Q: The target is archaeal 30S ribosomal protein S8: MRHDPLSDALVTIKNADHVGKDSANVPASRLIGDVLKLLTEKGYLNNYEFKENGQGGEFAISLNGRINGCGAIKPRFSVKVRDMERHEARYLPAKDFGILILTTPYGVMNNDQAREASTGGKLLAYVY

The starting design is an antibody Fv: VH: EVQLVESGGGLVQPGGSLRLSCAASGFIFEEWSIHWVRQAPGKGLEWVGLISLEFDKPIYDPKFQDRATISADNSKNTAYLQMNSLRAEDTAVYYCARGYPLSPEYWGQGTLVTVSS VL: DIQMTQSPSSLSASVGDRVTITCRASRDINDYLNWYQQKPGKAPKVLIYYTSYLQEGVPSRFSGSGSGTDYTLTISSLQPEDFATYYCLQYYRPPLTFGQGTKVEIK

Where do they meet?

A: The site spans helical residues R30, L31, D34, K37 and E41, strand residues Y48, F50, F59, T103, G121 and K122, and the loop from T104 to G107. Target residues have no prefix, H: and L: mark the antibody's heavy and light chains, and numbering is sequential along each chain. All structures here are modeled, so every effect on binding is a prediction rather than a measurement.

Q: What happens with H:Y100R plus L:P94R?

A: This mutant is expected to be a much weaker binder than the start. H:Y100 in CDR-H3 originally lies against R30 and D34, hydrogen-bonding to D34 and the backbone of R30 and L31, while L:P94 in CDR-L3 rests on Y106. The mutant cannot be placed reliably, so its contacts are unknown.

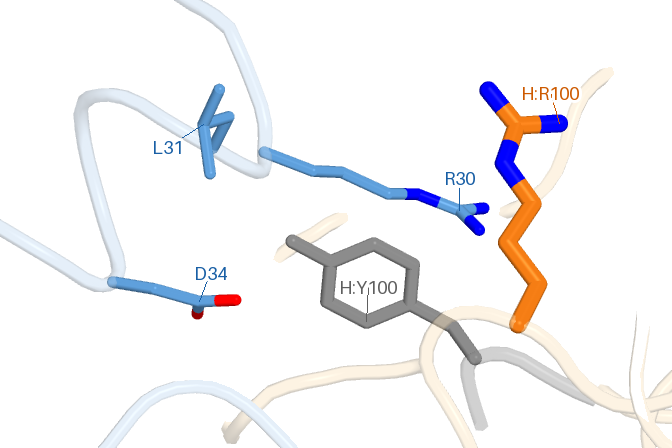
H:Y100R near R30, L31 and D34, with the old side chain gray, the new one orange and target residues blue. Only one of the repeated predictions is pictured each time, with dashes for its possible hydrogen bonds; the text goes by what most predictions agree on, which may be fewer bonds.

Q: What about L:Y53R in CDR-L2?

A: It is predicted to be advantageous and becomes the current lead. The tyrosine only grazes Y48, and the arginine grazes Y48 and F59. Elsewhere, L:Y32 settles against K37, so the benefit may be indirect.

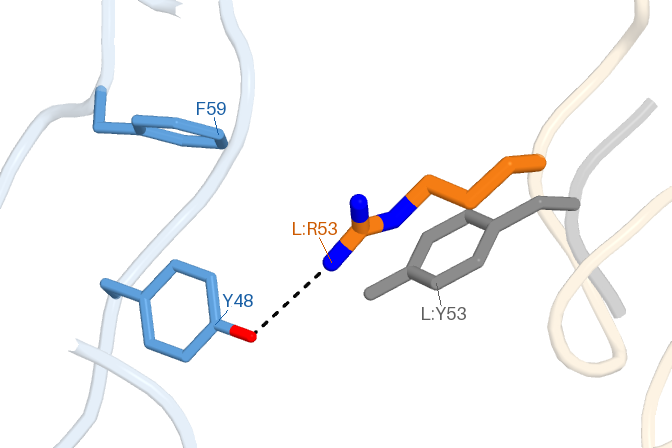
L:Y53R beside Y48 and F59.

Q: And adding H:S103N in CDR-H3?

A: That is predicted to destabilize the complex, so it is dropped. Serine brushes R30, whereas asparagine makes no lasting contact. H:Y100 trades its hydrogen bonds to L31 and D34 for one to T103, and R30 gains H:W32 but loses L:Y49. The larger side chain may disturb how the loop sits.

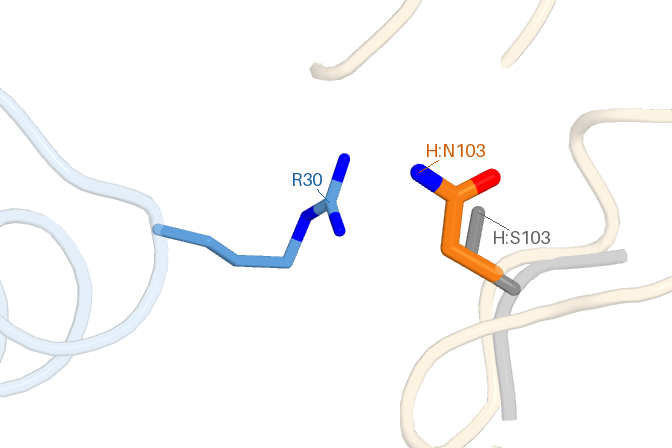
H:S103N beside R30.

Q: How does H:P101Y with L:Y32K fare?

A: The pair is predicted to stabilize the complex, and both join the current lead. In CDR-H3, proline touches only G107, while tyrosine also reaches T104 and hydrogen-bonds to T103. In CDR-L1, the lysine gives up the old tyrosine's contact with K37. Wider coverage of the target loop is a plausible cause, though neither replacement is tested alone.

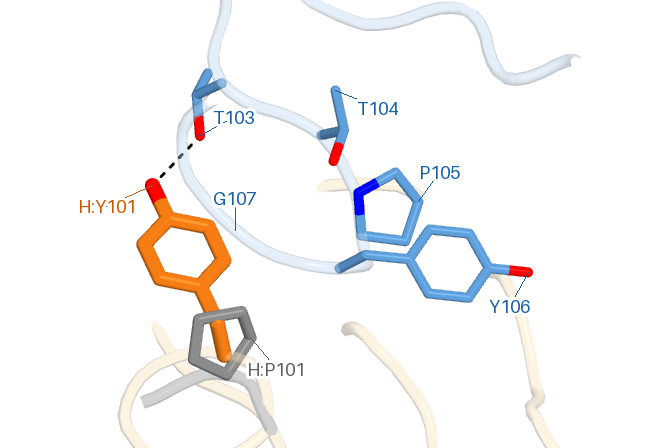
H:P101Y along the target stretch from T103 to G107.

Q: What does H:E54L in CDR-H2 do?

A: The mutant is expected to be a weaker binder, so glutamate stays. It packs against K122 and forms a salt bridge with it, whereas leucine only skims T103 and K122. The charge pairing probably matters.

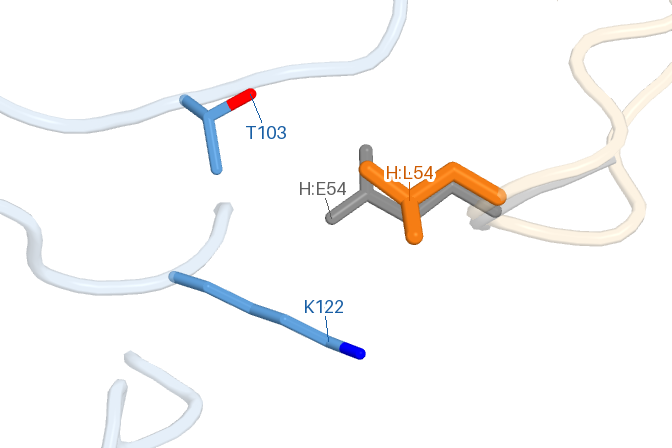
H:E54L near T103 and K122.

Q: Suppose H:Y100R comes with H:S103G?

A: That is predicted to be severely damaging. The tyrosine that engages R30, L31 and D34 goes, as does the serine next to R30, and no trustworthy arrangement emerges. Arginine could in principle pair with D34, but it may be repelled by R30 and lacks the ring's shape.

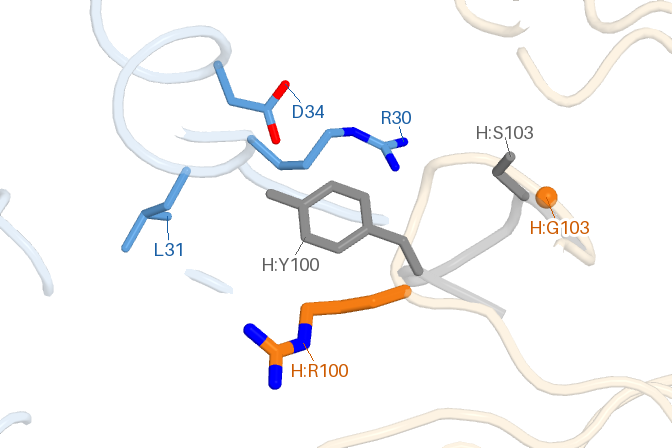
H:Y100R and H:S103G laid onto the earlier design's pose, with R30, L31 and D34.

Q: And H:Y100N with H:Y101W?

A: These are predicted to destabilize the complex greatly. In the current lead, H:Y100 holds the helix while H:Y101 meets T103, T104 and G107. Asparagine may be too short or tryptophan too bulky, but the mutant's placement is too uncertain to tell.

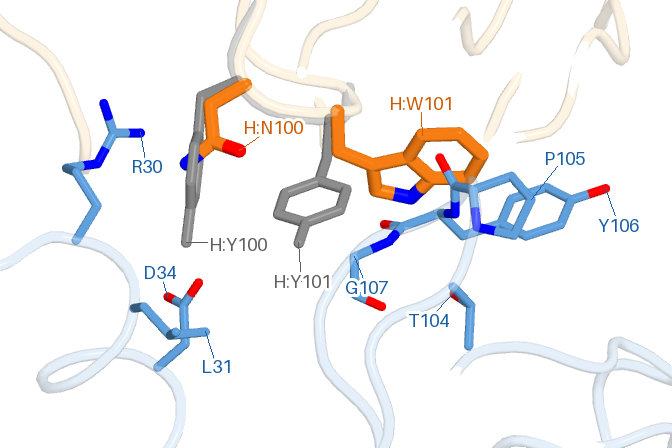
H:Y100N and H:Y101W laid onto the earlier design's pose, with R30, L31, D34 and the T104 to G107 loop.

Q: What comes of H:K57F plus L:Y50F?

A: This mutant is expected to be a stronger binder and becomes the current lead. In CDR-H2, lysine rests on P105 alone, while phenylalanine covers Y106 too, and such ring-shaped residues generally suit an aromatic partner. In CDR-L2, L:F50 still lies against K37 but loses the tyrosine's hydrogen bond. The added packing may explain the gain, though the two effects are not separated.

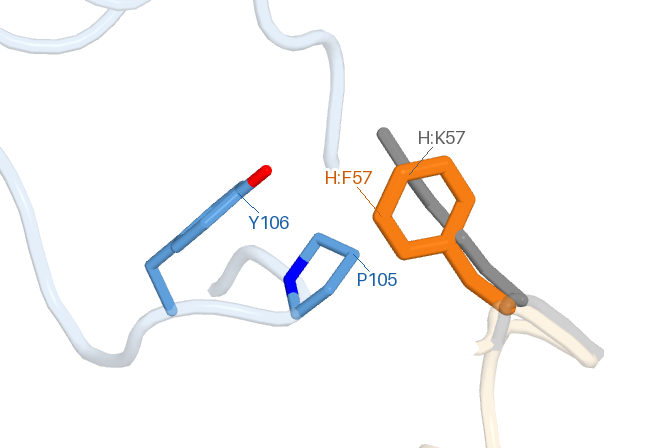
H:K57F beside P105 and Y106.

Q: How about L:D31W with L:Y49D?

A: They are predicted to be highly damaging and are not kept. In CDR-L1, tryptophan replaces a salt bridge to K37 with a glancing touch. In the framework, aspartate swaps packing on R30 for a salt bridge, but the positive L:R53 now sits near R30 as well. Hydrogen bonds from H:Y100 to L31 and from L:N30 to E41 vanish, along with the contact between L:F50 and K37. The new charge pair apparently cannot repay those losses.

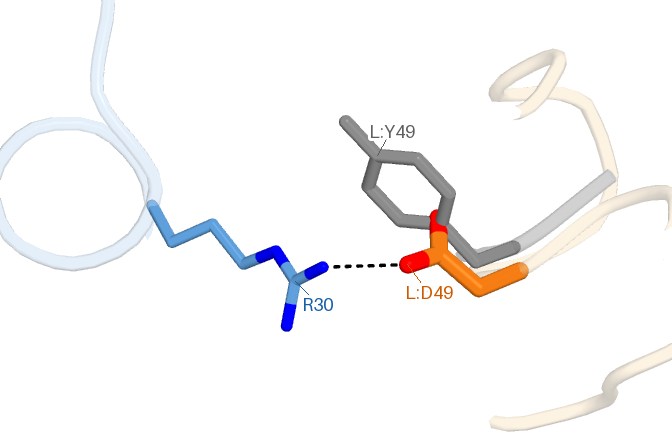
L:Y49D beside R30.

Q: What of H:Y100L with H:S103T?

A: The mutant is expected to be a far weaker binder, and it has no dependable modeled position. Leucine cannot supply the tyrosine's side-chain hydrogen bonding at the helix, and threonine adds a branch where serine brushes R30. Either could contribute.

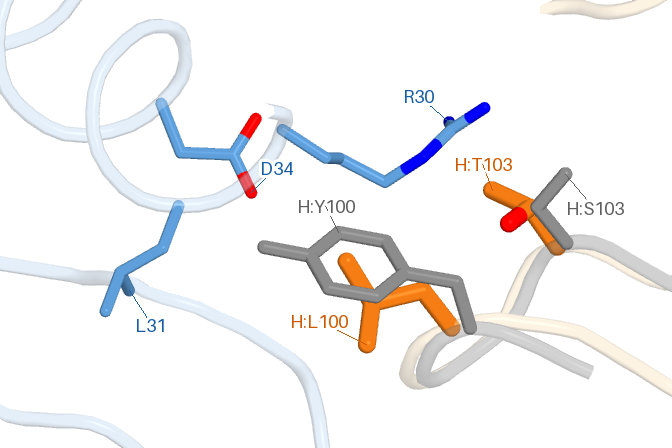
H:Y100L and H:S103T near R30, L31 and D34.

Q: And H:F55V together with H:L102V?

A: This is predicted to destabilize the complex sharply. H:F55 in CDR-H2 nestles among T103, T104, P105, G121 and K122, and H:L102 in CDR-H3 leans on Y106. The new contacts cannot be established, but valines are probably too short to fill the same space.

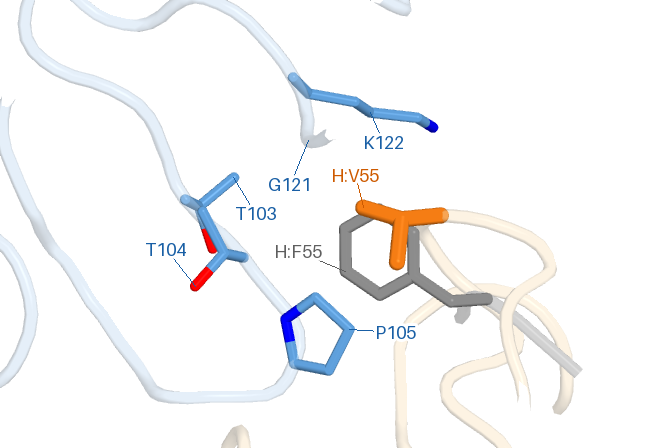
H:F55V among T103, T104, P105, G121 and K122.

Q: What follows from L:D31S plus L:F50L?

A: They are predicted to be tolerated, with no clear gain, so the current lead stands. Serine loses the salt bridge to K37, and leucine loses the ring's packing there. New contacts from H:Y101 to V108 and a backbone hydrogen bond between L:N30 and K37 may compensate.

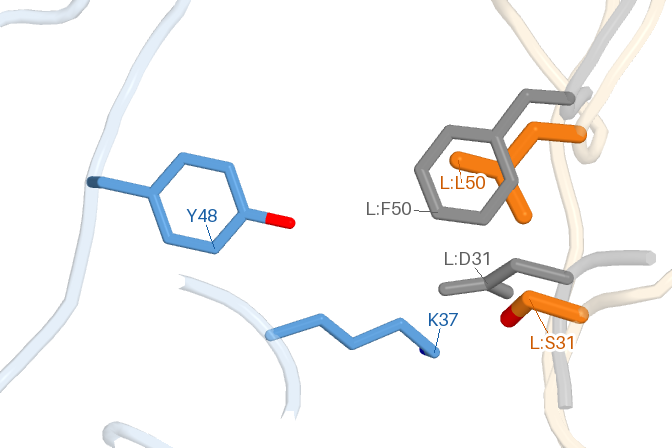
L:D31S and L:F50L near K37 and Y48.

Q: What about H:F55D with H:Y101S?

A: That is predicted to be very damaging. Both rings lying along T103 and T104 give way to small polar groups, and no reliable complex results. Lost packing and the cost of burying aspartate are likely reasons, despite the nearby K122.

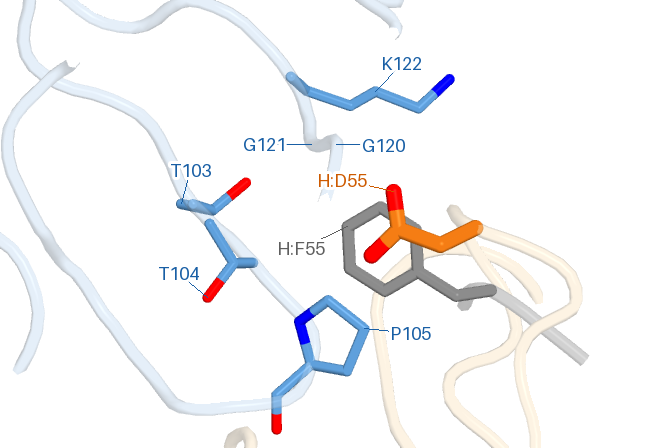
H:F55D among T103, T104, P105, G121 and K122.

Q: How does L:F50R do?

A: Predicted binding is essentially unchanged, and phenylalanine stays. Arginine keeps the packing on K37 and adds a salt bridge to D34, but brings its positive charge close to K37. The links from L:N30 to E41 and L:D31 to K37 disappear, while H:Y101 gains V108. Gains and losses seem to cancel.

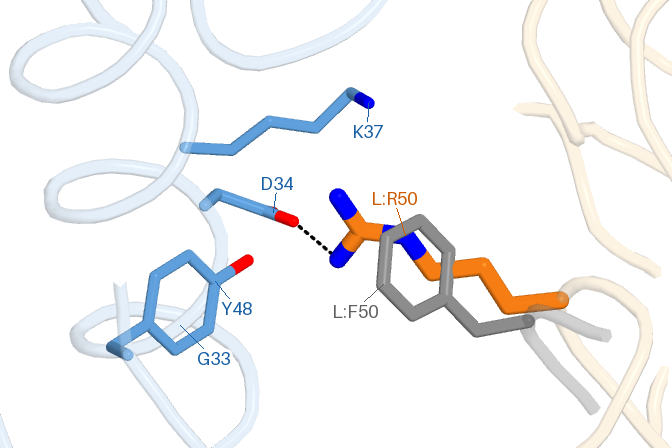
L:F50R near D34, K37 and Y48.

Q: And H:Y101H?

A: It is predicted to be tolerated, about level with the current lead, and is not adopted. Histidine keeps the G107 contact and exchanges packing on T103 and T104 for a hydrogen bond to the T104 backbone, while H:Y100 loses its bond to L31. A smaller polar ring apparently serves here too.

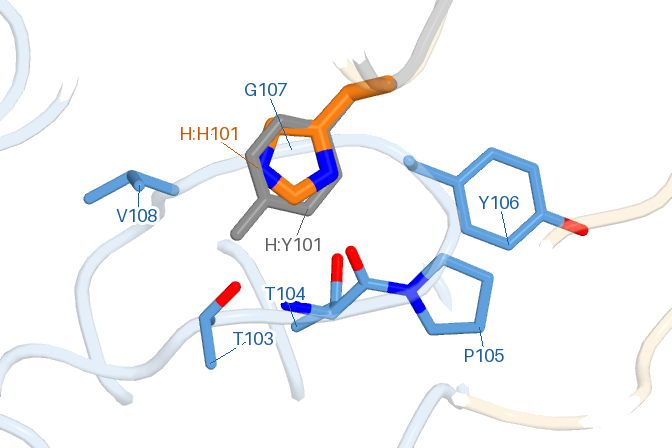
H:Y101H along the target stretch from T103 to V108.

Q: Which design is best overall?

A: The one carrying H:K57F, H:P101Y, L:Y32K, L:Y50F and L:Y53R, which is expected to be a much stronger binder than the start. Its sequence is: VH: EVQLVESGGGLVQPGGSLRLSCAASGFIFEEWSIHWVRQAPGKGLEWVGLISLEFDFPIYDPKFQDRATISADNSKNTAYLQMNSLRAEDTAVYYCARGYYLSPEYWGQGTLVTVSS VL: DIQMTQSPSSLSASVGDRVTITCRASRDINDKLNWYQQKPGKAPKVLIYFTSRLQEGVPSRFSGSGSGTDYTLTISSLQPEDFATYYCLQYYRPPLTFGQGTKVEIK

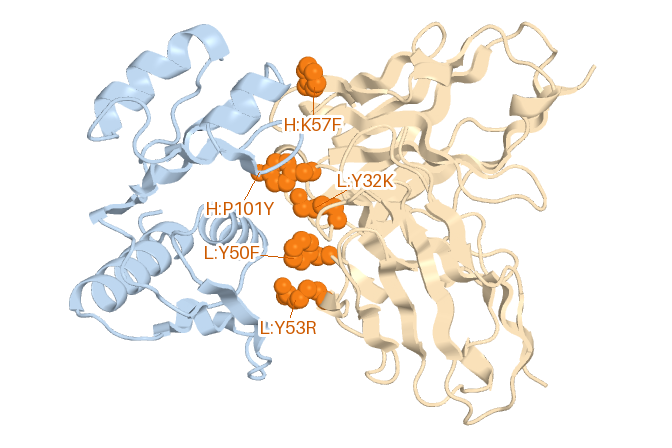
The final complex, with the target pale blue, the binder pale orange and side chains that differ from the start as orange spheres.

Q: What does this target want from a binder?

A: The predictions favor aromatic and nonpolar cover for the stretch from T103 to G107. In the confidently modeled final interface, H:F55 lies between that stretch and K122, H:F57 spans P105 and Y106, and H:I59, H:L102 and L:P94 also meet Y106. Tyrosine or histidine suits H:101. At the helix, tyrosine is favored at H:100 for packing and hydrogen bonding, and the acidic H:E54 and H:E105 pair with K122 and R30. In the light chain, L:R53 rests on the target's F50, and contacts around K37 appear more adaptable.

The predictions argue against leucine at H:54, asparagine at H:103, and combining L:D31W with L:Y49D. Above all, they disfavor losing the rings of H:Y100 or H:F55, although every such mutant also carries a second replacement.